The chemical problem at this site is to cover exposed hydrocarbon side chains while satisfying the charges and backbone groups around them. The target is a multi-ubiquitin domain-containing protein from Pseudomonadota, possibly a single domain of it, and the binder is a nanobody. All structures here, and all gains, losses and ties, are computational estimates rather than measurements.

Target sequence: MTNAAQHATKIVLNLDEIEVHQEKLTYAQLVHLAYPQDPPADTSDFIYTITITYPDGESLSLARGDKPVPVKEGMVCHVRKTGRS

Starting nanobody: QVQLVESGGGLVQAGGSLRLSCAASGYSVSSLNMGWYRQAPGKERELVAGIYRNVPPPYYADSVKGRFTISRDNAKNTVYLQMNSLKPEDTAVYYCAAARVGKIGEYYWGQGTQVTVSS

This is the structural model for those sequences.
Amino acid sequence: MTNAAQHATKIVLNLDEIEVHQEKLTYAQLVHLAYPQDPPADTSDFIYTITITYPDGESLSLARGDKPVPVKEGMVCHVRKTGRS
Amino acid sequence: QVQLVESGGGLVQAGGSLRLSCAASGYSVSSLNMGWYRQAPGKERELVAGIYRNVPPPYYADSVKGRFTISRDNAKNTVYLQMNSLKPEDTAVYYCAAARVGKIGEYYWGQGTQVTVSS
């Protein structure tokens, strides 16, 4: 007996393996996953740096205002605070 | 219960090398996602290298790519950080961290080992 209404995708966030259900993730969504106690990233004083590495080895940076990134099984996301504005 | 003990820190001249060790007990390092964080005075703790149990190649922060190598010795239950071409900017306390699968947000931390790079 299963409840398979949405597929889950396993990703790595910093050191954690997590399941997400989105097909794409925004800057703010990734920041919230990494820092759930912080205020919303779109209006935050903090500057976050996000790097995404896909299973094929391609990587990209994601900044406030960029297009959402595709979610792929096994992608590795790194989110860190890098400053304050 | 995972316990992590770092060693290998010290004082080194710029351009030099150090190898940090993180000996783990309580779990096999092959079953953990592990990484090295560093924190310099007045700065946020940052992940500089990560090694994952079965998934992608190791992660390296841009500031250390090509200079640092993370590796794992399953027989010794130890993770290493080989640090080459050290710069004064690498001066920080280095912490070993481990995450168990299924324990989201629950990292185990070592005590930290000081690395000081003099010019």
């Amino acid at each position: 007996m299963t409840n398979a209404a949405q597929h889950a995708t396993k990703i790595v966030l910093n050191l954690d393996e997590i399941e997400v259900h989105q097909e794409k993730l925004t800057y703010a969504q990734l920041v919230h996953l990494a820092y759930p106690q912080d205020p919303p990233a779109d209006t935050s004083d903090f500057i976050y740096t996000i790097t995404i590495t896909y299973p094929d080895g391609e990587s990209l940076s994601l900044a406030r205002g960029d297009k959402p990134v595709p979610v792929k099984e096994g992608m590795v996301c790194h989110v860190r605070k890098t400053g304050r504005s | 219960q995972v316990q992590l003990v770092e060693s290998g820190g010290g004082l080194v001249q710029a351009g030099g090398s150090l190898r940090l060790s993180c000996a783990a007990s309580g779990y096999s390092v092959s079953s953990l996602n592990m990484g090295w964080y560093r924190q310099a005075p007045g700065k946020e703790r940052e992940l500089v290298a990560g090694i994952y149990r079965n998934v992608p190649p190791p992660y390296y922060a841009d500031s250390v790519k090509g200079r640092f190598t993370i590796s794992r010795d399953n027989a010794k239950n130890t993770v290493y950080l080989q640090m080459n071409s050290l710069k004064p900017e690498d001066t920080a306390v280095y912490y070993c961290a481990a995450a168990r699968v299924g324990k989201i947000g629950e990292y185990y931390w070592g005590q930290g080992t000081q690395v000081t790079v003099s010019s």

Residues are numbered sequentially along each chain, without an antibody numbering scheme. Each candidate is built from, and compared with, the best design so far.

## Candidate 1

Problem: What happens on changing tyrosine 52 to isoleucine in CDR2 and alanine 99 to phenylalanine in CDR3?

Solution: The modelled interaction gets much weaker. Ile52 still covers the target's Val12, Leu15 and Val76 but, lacking a hydroxyl, loses the hydrogen bonds to His78 and the Asn14 backbone. Phe99 keeps contact with target Leu15 and adds Asp16, while binder Asn33 and Arg53 let go of target Glu17. Either edit could be responsible.

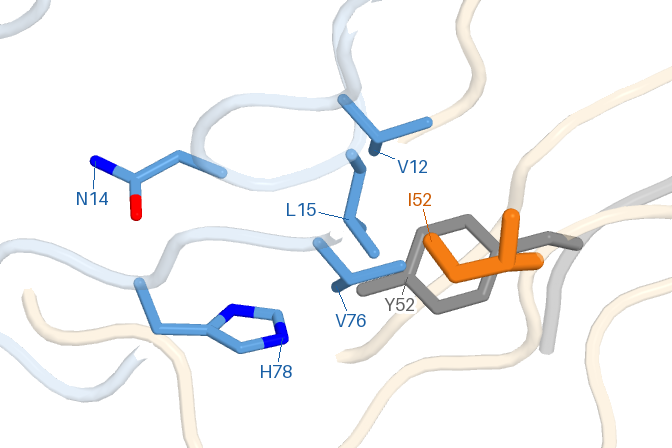
Tyrosine 52 to isoleucine near target Asn14, Leu15 and His78, with the old side chain gray, the new one orange and target residues blue. Here and below, any dashes link polar atoms that lie close in one sampled model; the description keeps to bonds found in a majority of the models.

## Candidate 2

Problem: How does the binder respond to leucine 32 to lysine in CDR1 with asparagine 54 to serine in CDR2?

Solution: The pair is predicted to be neutral. Neither residue at position 32 holds a steady target contact. Ser54 gains a hydrogen bond to target Glu17 as binder Asn33 loses its own, perhaps an even trade.

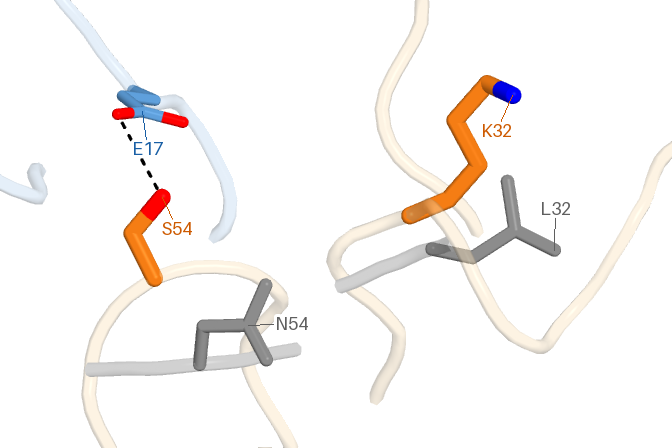
Asparagine 54 to serine and leucine 32 to lysine, with target Glu17.

## Candidate 3

Problem: In CDR3, what follows from glycine 105 to histidine and glutamate 106 to glutamine?

Solution: Predicted affinity rises, and both edits are carried forward. His105 retains glycine's backbone hydrogen bond to target Asp16, while its ring lies against Pro36 and hydrogen-bonds to the Leu33 backbone at the end of a target helix. Position 106 has no steady contact either way. Histidine is the more visible explanation, but removing a negative charge near an acidic patch could also help.

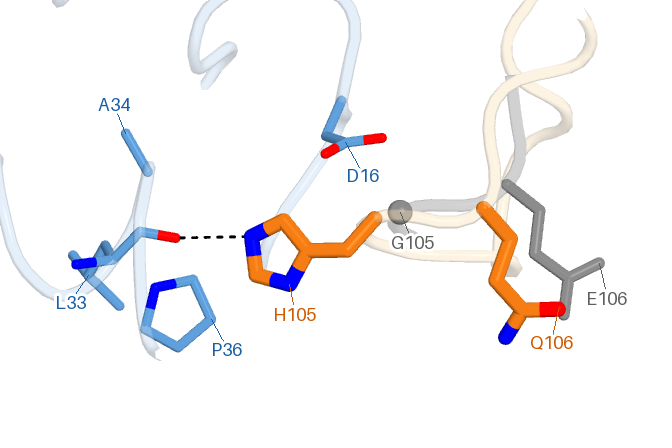
Glycine 105 to histidine and glutamate 106 to glutamine, with target Asp16, Leu33 and Pro36.

## Candidate 4

Problem: What does tyrosine 59 to leucine do in CDR2?

Solution: It gives a far better predicted binder, and Leu59 is kept. Both side chains rest on His78 in a target strand. Binder Leu47 now makes a backbone hydrogen bond to that histidine, and binder Pro56 regains contact with target Val76. The smaller leucine may let the neighbouring framework settle closer.

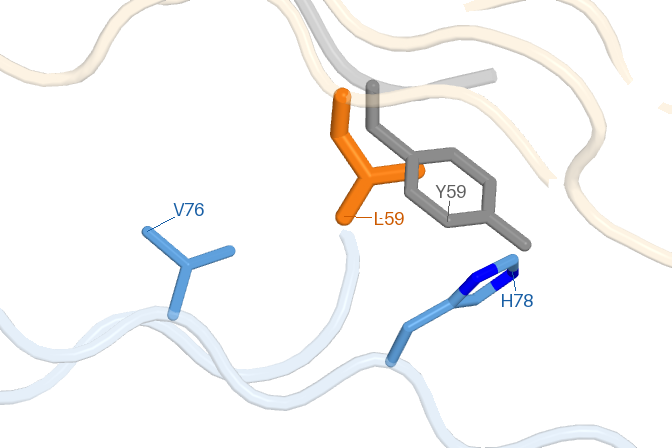
Tyrosine 59 to leucine beside target Val76 and His78.

## Candidate 5

Problem: What is the effect of glycine 35 to threonine in CDR1 plus histidine 105 to phenylalanine in CDR3?

Solution: Predicted affinity falls sharply. Thr35, like glycine, only grazes target Leu15. Phe105 lies against target Ala34 and Pro36, but its ring cannot hydrogen-bond to the Leu33 backbone. In the framework, binder Glu46 loses its salt bridge to target Arg80, and Glu44 leaves target Lys81. The binder may have shifted, through either edit.

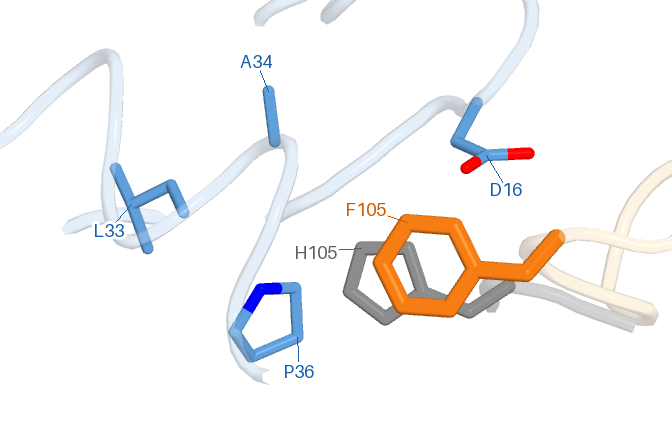
Histidine 105 to phenylalanine near target Leu33, Ala34 and Pro36.

## Candidate 6

Problem: How do glycine 50 to asparagine in CDR2 and isoleucine 104 to leucine in CDR3 fare?

Solution: Together they are predicted to be deleterious. Leu104 preserves the contacts with target Asp16 and Ile18. Asn50 presses on target Leu15, which glycine only brushed, while the binder's framework loses packing against target Asn14, Arg80 and Lys81. Crowding at position 50 is plausible but unproven.

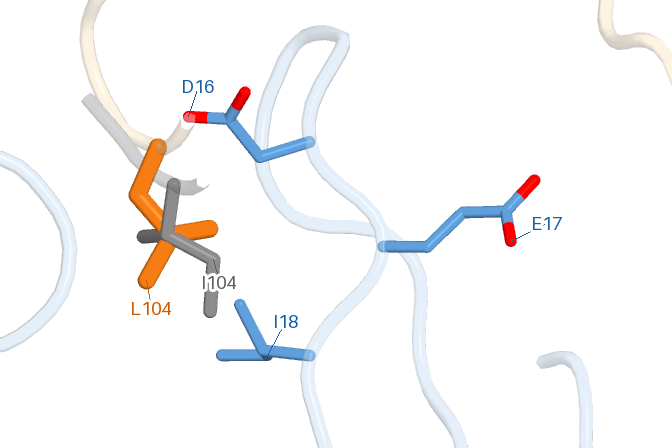
Isoleucine 104 to leucine beside target Asp16 and Ile18.

## Candidate 7

Problem: What comes of tyrosine 52 to glutamine in CDR2 with alanine 97 to valine in CDR3?

Solution: This is a much poorer predicted binder. Gln52 touches target Val12 but gives up Leu15, Val76 and the hydrogen bond to the Asn14 backbone. A flexible amide seems a poor substitute for a broad ring. Val97 meets target Leu15 more fully than alanine did, and its share of the outcome is unknown.

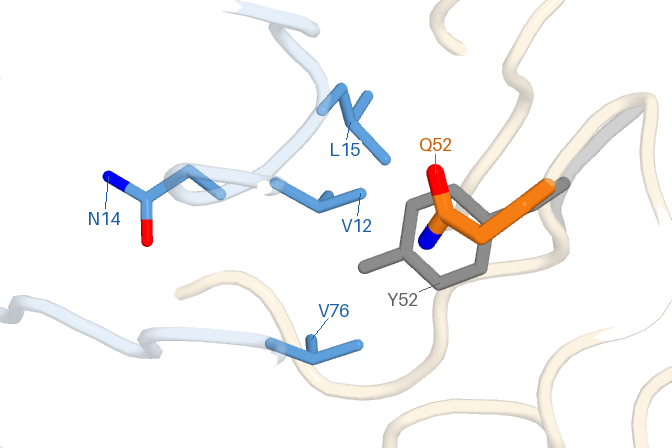
Tyrosine 52 to glutamine among target Val12, Asn14, Leu15 and Val76.

## Candidate 8

Problem: Where do asparagine 33 to valine in CDR1 and tyrosine 107 to aspartate in CDR3 lead?

Solution: The modelled interaction becomes far weaker, and the binder cannot be placed reliably. Both original residues lay against target Leu15 and hydrogen-bonded to its backbone. Valine's side chain cannot make such a bond, and aspartate could be repelled by target Asp16, though neither explanation can be checked here.

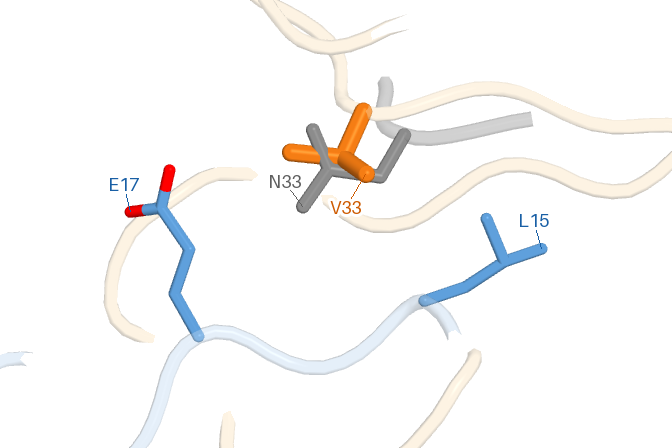
The site of asparagine 33 to valine, with target Leu15 and Glu17.

## Candidate 9

Problem: Within CDR3, what results from isoleucine 104 to threonine and tyrosine 107 to leucine?

Solution: Predicted affinity is essentially unchanged. Thr104 still meets target Asp16 and Ile18. Leu107 stays on target Leu15, but loses the hydrogen bond to its backbone and the contact with Asp16. Unless the edits offset each other, nonpolar cover may matter more at 107 than the hydroxyl does.

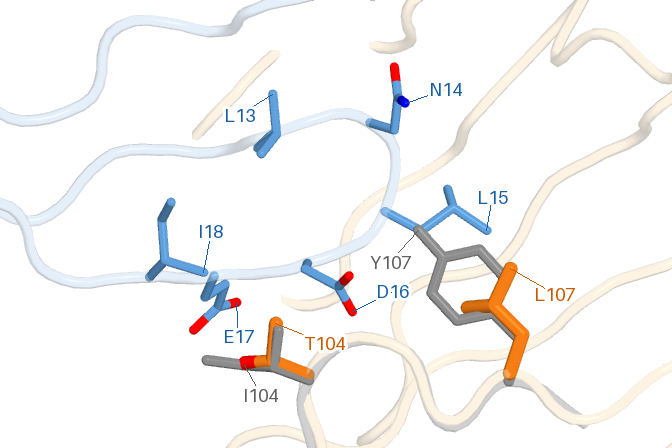
Tyrosine 107 to leucine and isoleucine 104 to threonine along target Leu15, Asp16 and Ile18.

## Candidate 10

Problem: What if tyrosine 52 to isoleucine is paired with isoleucine 104 to leucine?

Solution: The modelled interaction gets weaker. In CDR2, Ile52 keeps target Val12 and Leu15 but loses Val76 and the hydrogen bond to the Asn14 backbone. In CDR3, Leu104 matches isoleucine's contacts, although neighbouring His105 loses its backbone bond to target Asp16. Both edits have appeared in other weakened candidates, so the cause stays ambiguous.

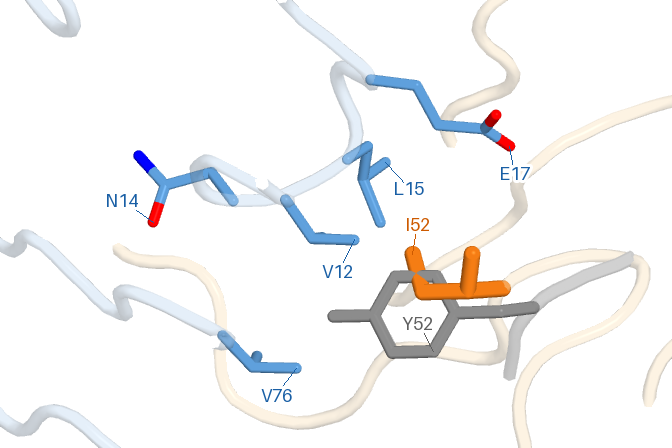
Tyrosine 52 to isoleucine near target Val12, Asn14, Leu15 and Val76.

## Candidate 11

Problem: What does glycine 50 to phenylalanine do alone in CDR2?

Solution: It is predicted to be strongly deleterious, leaving no trustworthy model of the complex. Glycine sat just within reach of target Leu15. A ring probably cannot fit there, consistent with the crowding suspected for asparagine.

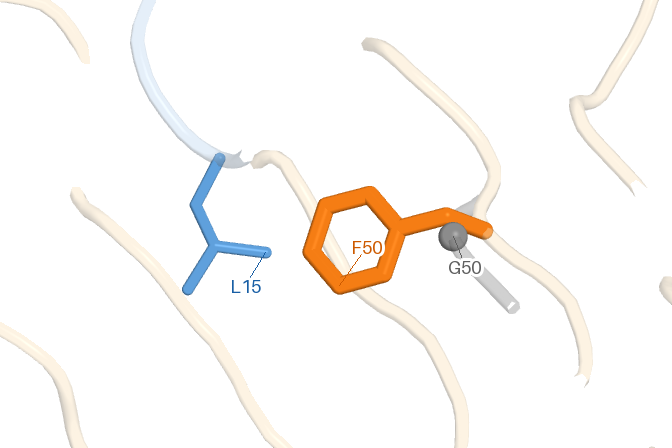
The site of glycine 50 to phenylalanine, with target Leu15.

## Candidate 12

Problem: How does arginine 53 to isoleucine in CDR2 affect the design?

Solution: Predicted affinity drops steeply. The salt bridge to target Glu17 disappears, and Ile53 finds no lasting contact. Binder Asn54 takes over from Asn33 in hydrogen-bonding to that glutamate, but a neutral donor apparently cannot replace the positive charge.

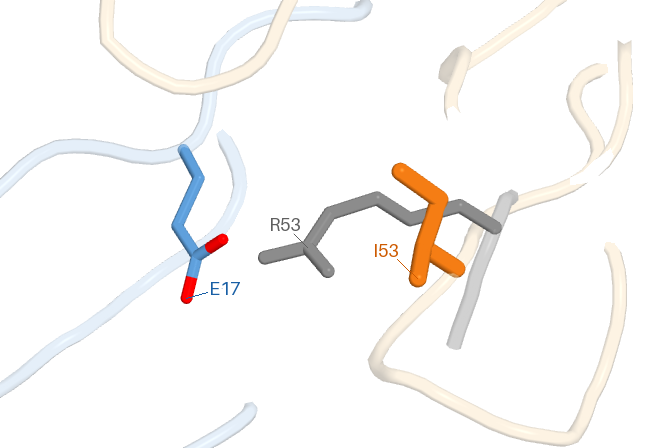
Arginine 53 to isoleucine opposite target Glu17.

## Candidate 13

Problem: In CDR2, what follows from glycine 50 to lysine with tyrosine 52 to proline?

Solution: The result is a far poorer predicted binder, with no dependable bound arrangement. Lysine would bring bulk and charge to the tight space beside target Leu15. Proline removes the side chain that spanned target Val12, Leu15 and Val76, and may distort the loop. Either could suffice.

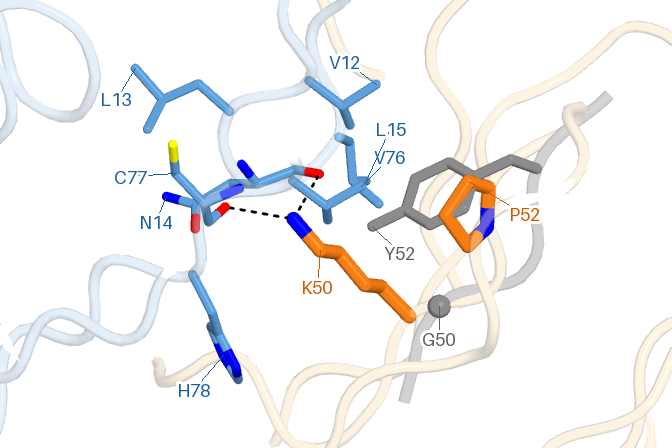
The sites of glycine 50 to lysine and tyrosine 52 to proline, with target Val12, Leu15 and Val76.

## Candidate 14

Problem: What is the effect of asparagine 33 to isoleucine in CDR1?

Solution: The edit is predicted to be deleterious. Ile33 touches target Leu15 and Glu17 but cannot reproduce the amide's hydrogen bonds to them. Binder Tyr52 and Ala99 also lose contact with Leu15. This position seems to need a small polar side chain, which fits the earlier valine result.

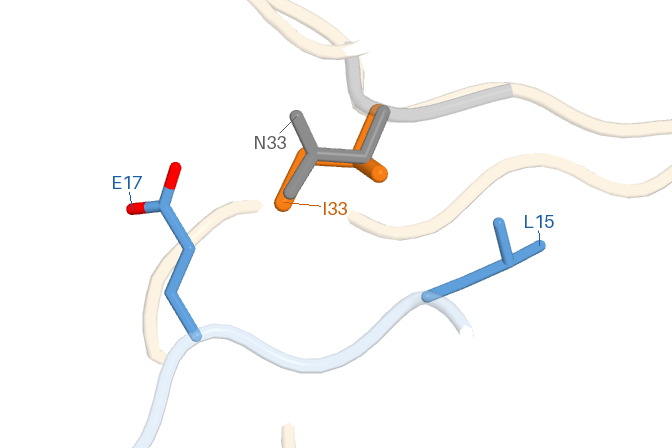
Asparagine 33 to isoleucine beside target Leu15 and Glu17.

## Candidate 15

Problem: What happens with proline 56 to leucine in CDR2?

Solution: The modelled interaction holds about steady, and proline stays. Both residues rest on target Val76, suggesting that either hydrocarbon side chain can do this job.

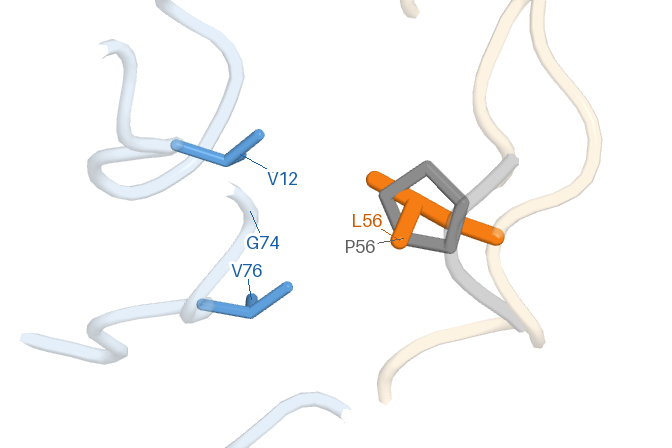
Proline 56 to leucine near target Val12 and Val76.

## Candidate 16

Problem: How does CDR2 respond to tyrosine 52 to isoleucine with arginine 53 to tryptophan?

Solution: Predicted affinity falls a long way, and no convincing complex emerges. The edits remove both the hydroxyl that bonded to the backbone of target Asn14 and the charge that paired with target Glu17. These are likely costs, though their shares cannot be separated.

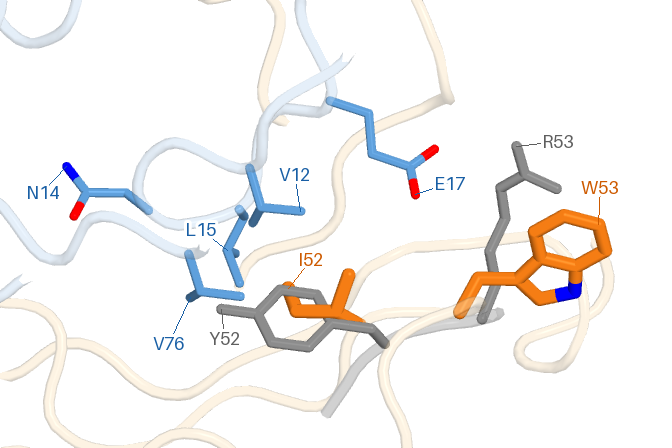
The sites of tyrosine 52 to isoleucine and arginine 53 to tryptophan, with target Asn14, Leu15 and Glu17.

## What the target wants

The best design overall is candidate 4, which carries glycine 105 to histidine, glutamate 106 to glutamine and tyrosine 59 to leucine. It is a far better predicted binder than the start, with a confidently modelled interface.

Final nanobody: QVQLVESGGGLVQAGGSLRLSCAASGYSVSSLNMGWYRQAPGKERELVAGIYRNVPPPLYADSVKGRFTISRDNAKNTVYLQMNSLKPEDTAVYYCAAARVGKIHQYYWGQGTQVTVSS

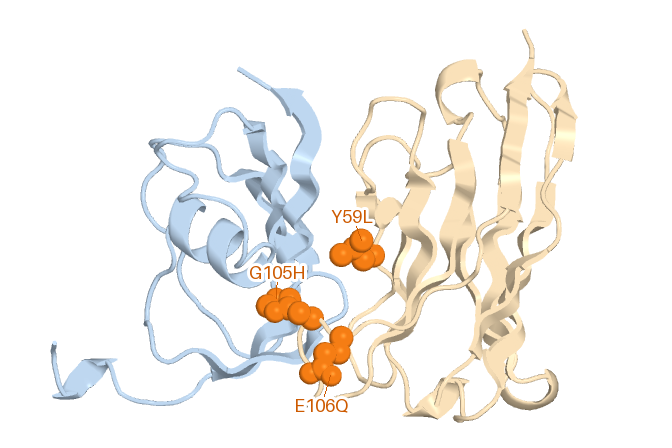
The final complex, with the target pale blue, the binder pale orange and side chains that differ from the start as orange spheres.

The predictions favor surrounding target Leu15 with binder Asn33, Leu47, Tyr52, Ala99 and Tyr107 while hydrogen-bonding to the backbone of its loop. Position 33 prefers its small amide. Tyrosine appears to suit 52, although it is never changed alone. Around this centre, the models favor Arg53 against target Glu17, leucine at 59 against target His78, and His105, introduced with Gln106, against target Leu33 and Pro36. Framework Glu46 pairs with target Arg80.

Leucine appears tolerated at 56, as does Thr104 together with Leu107. The predictions argue against bulk at glycine 50, hydrophobic replacements at 33 or 53, and probably an acidic side chain at 107.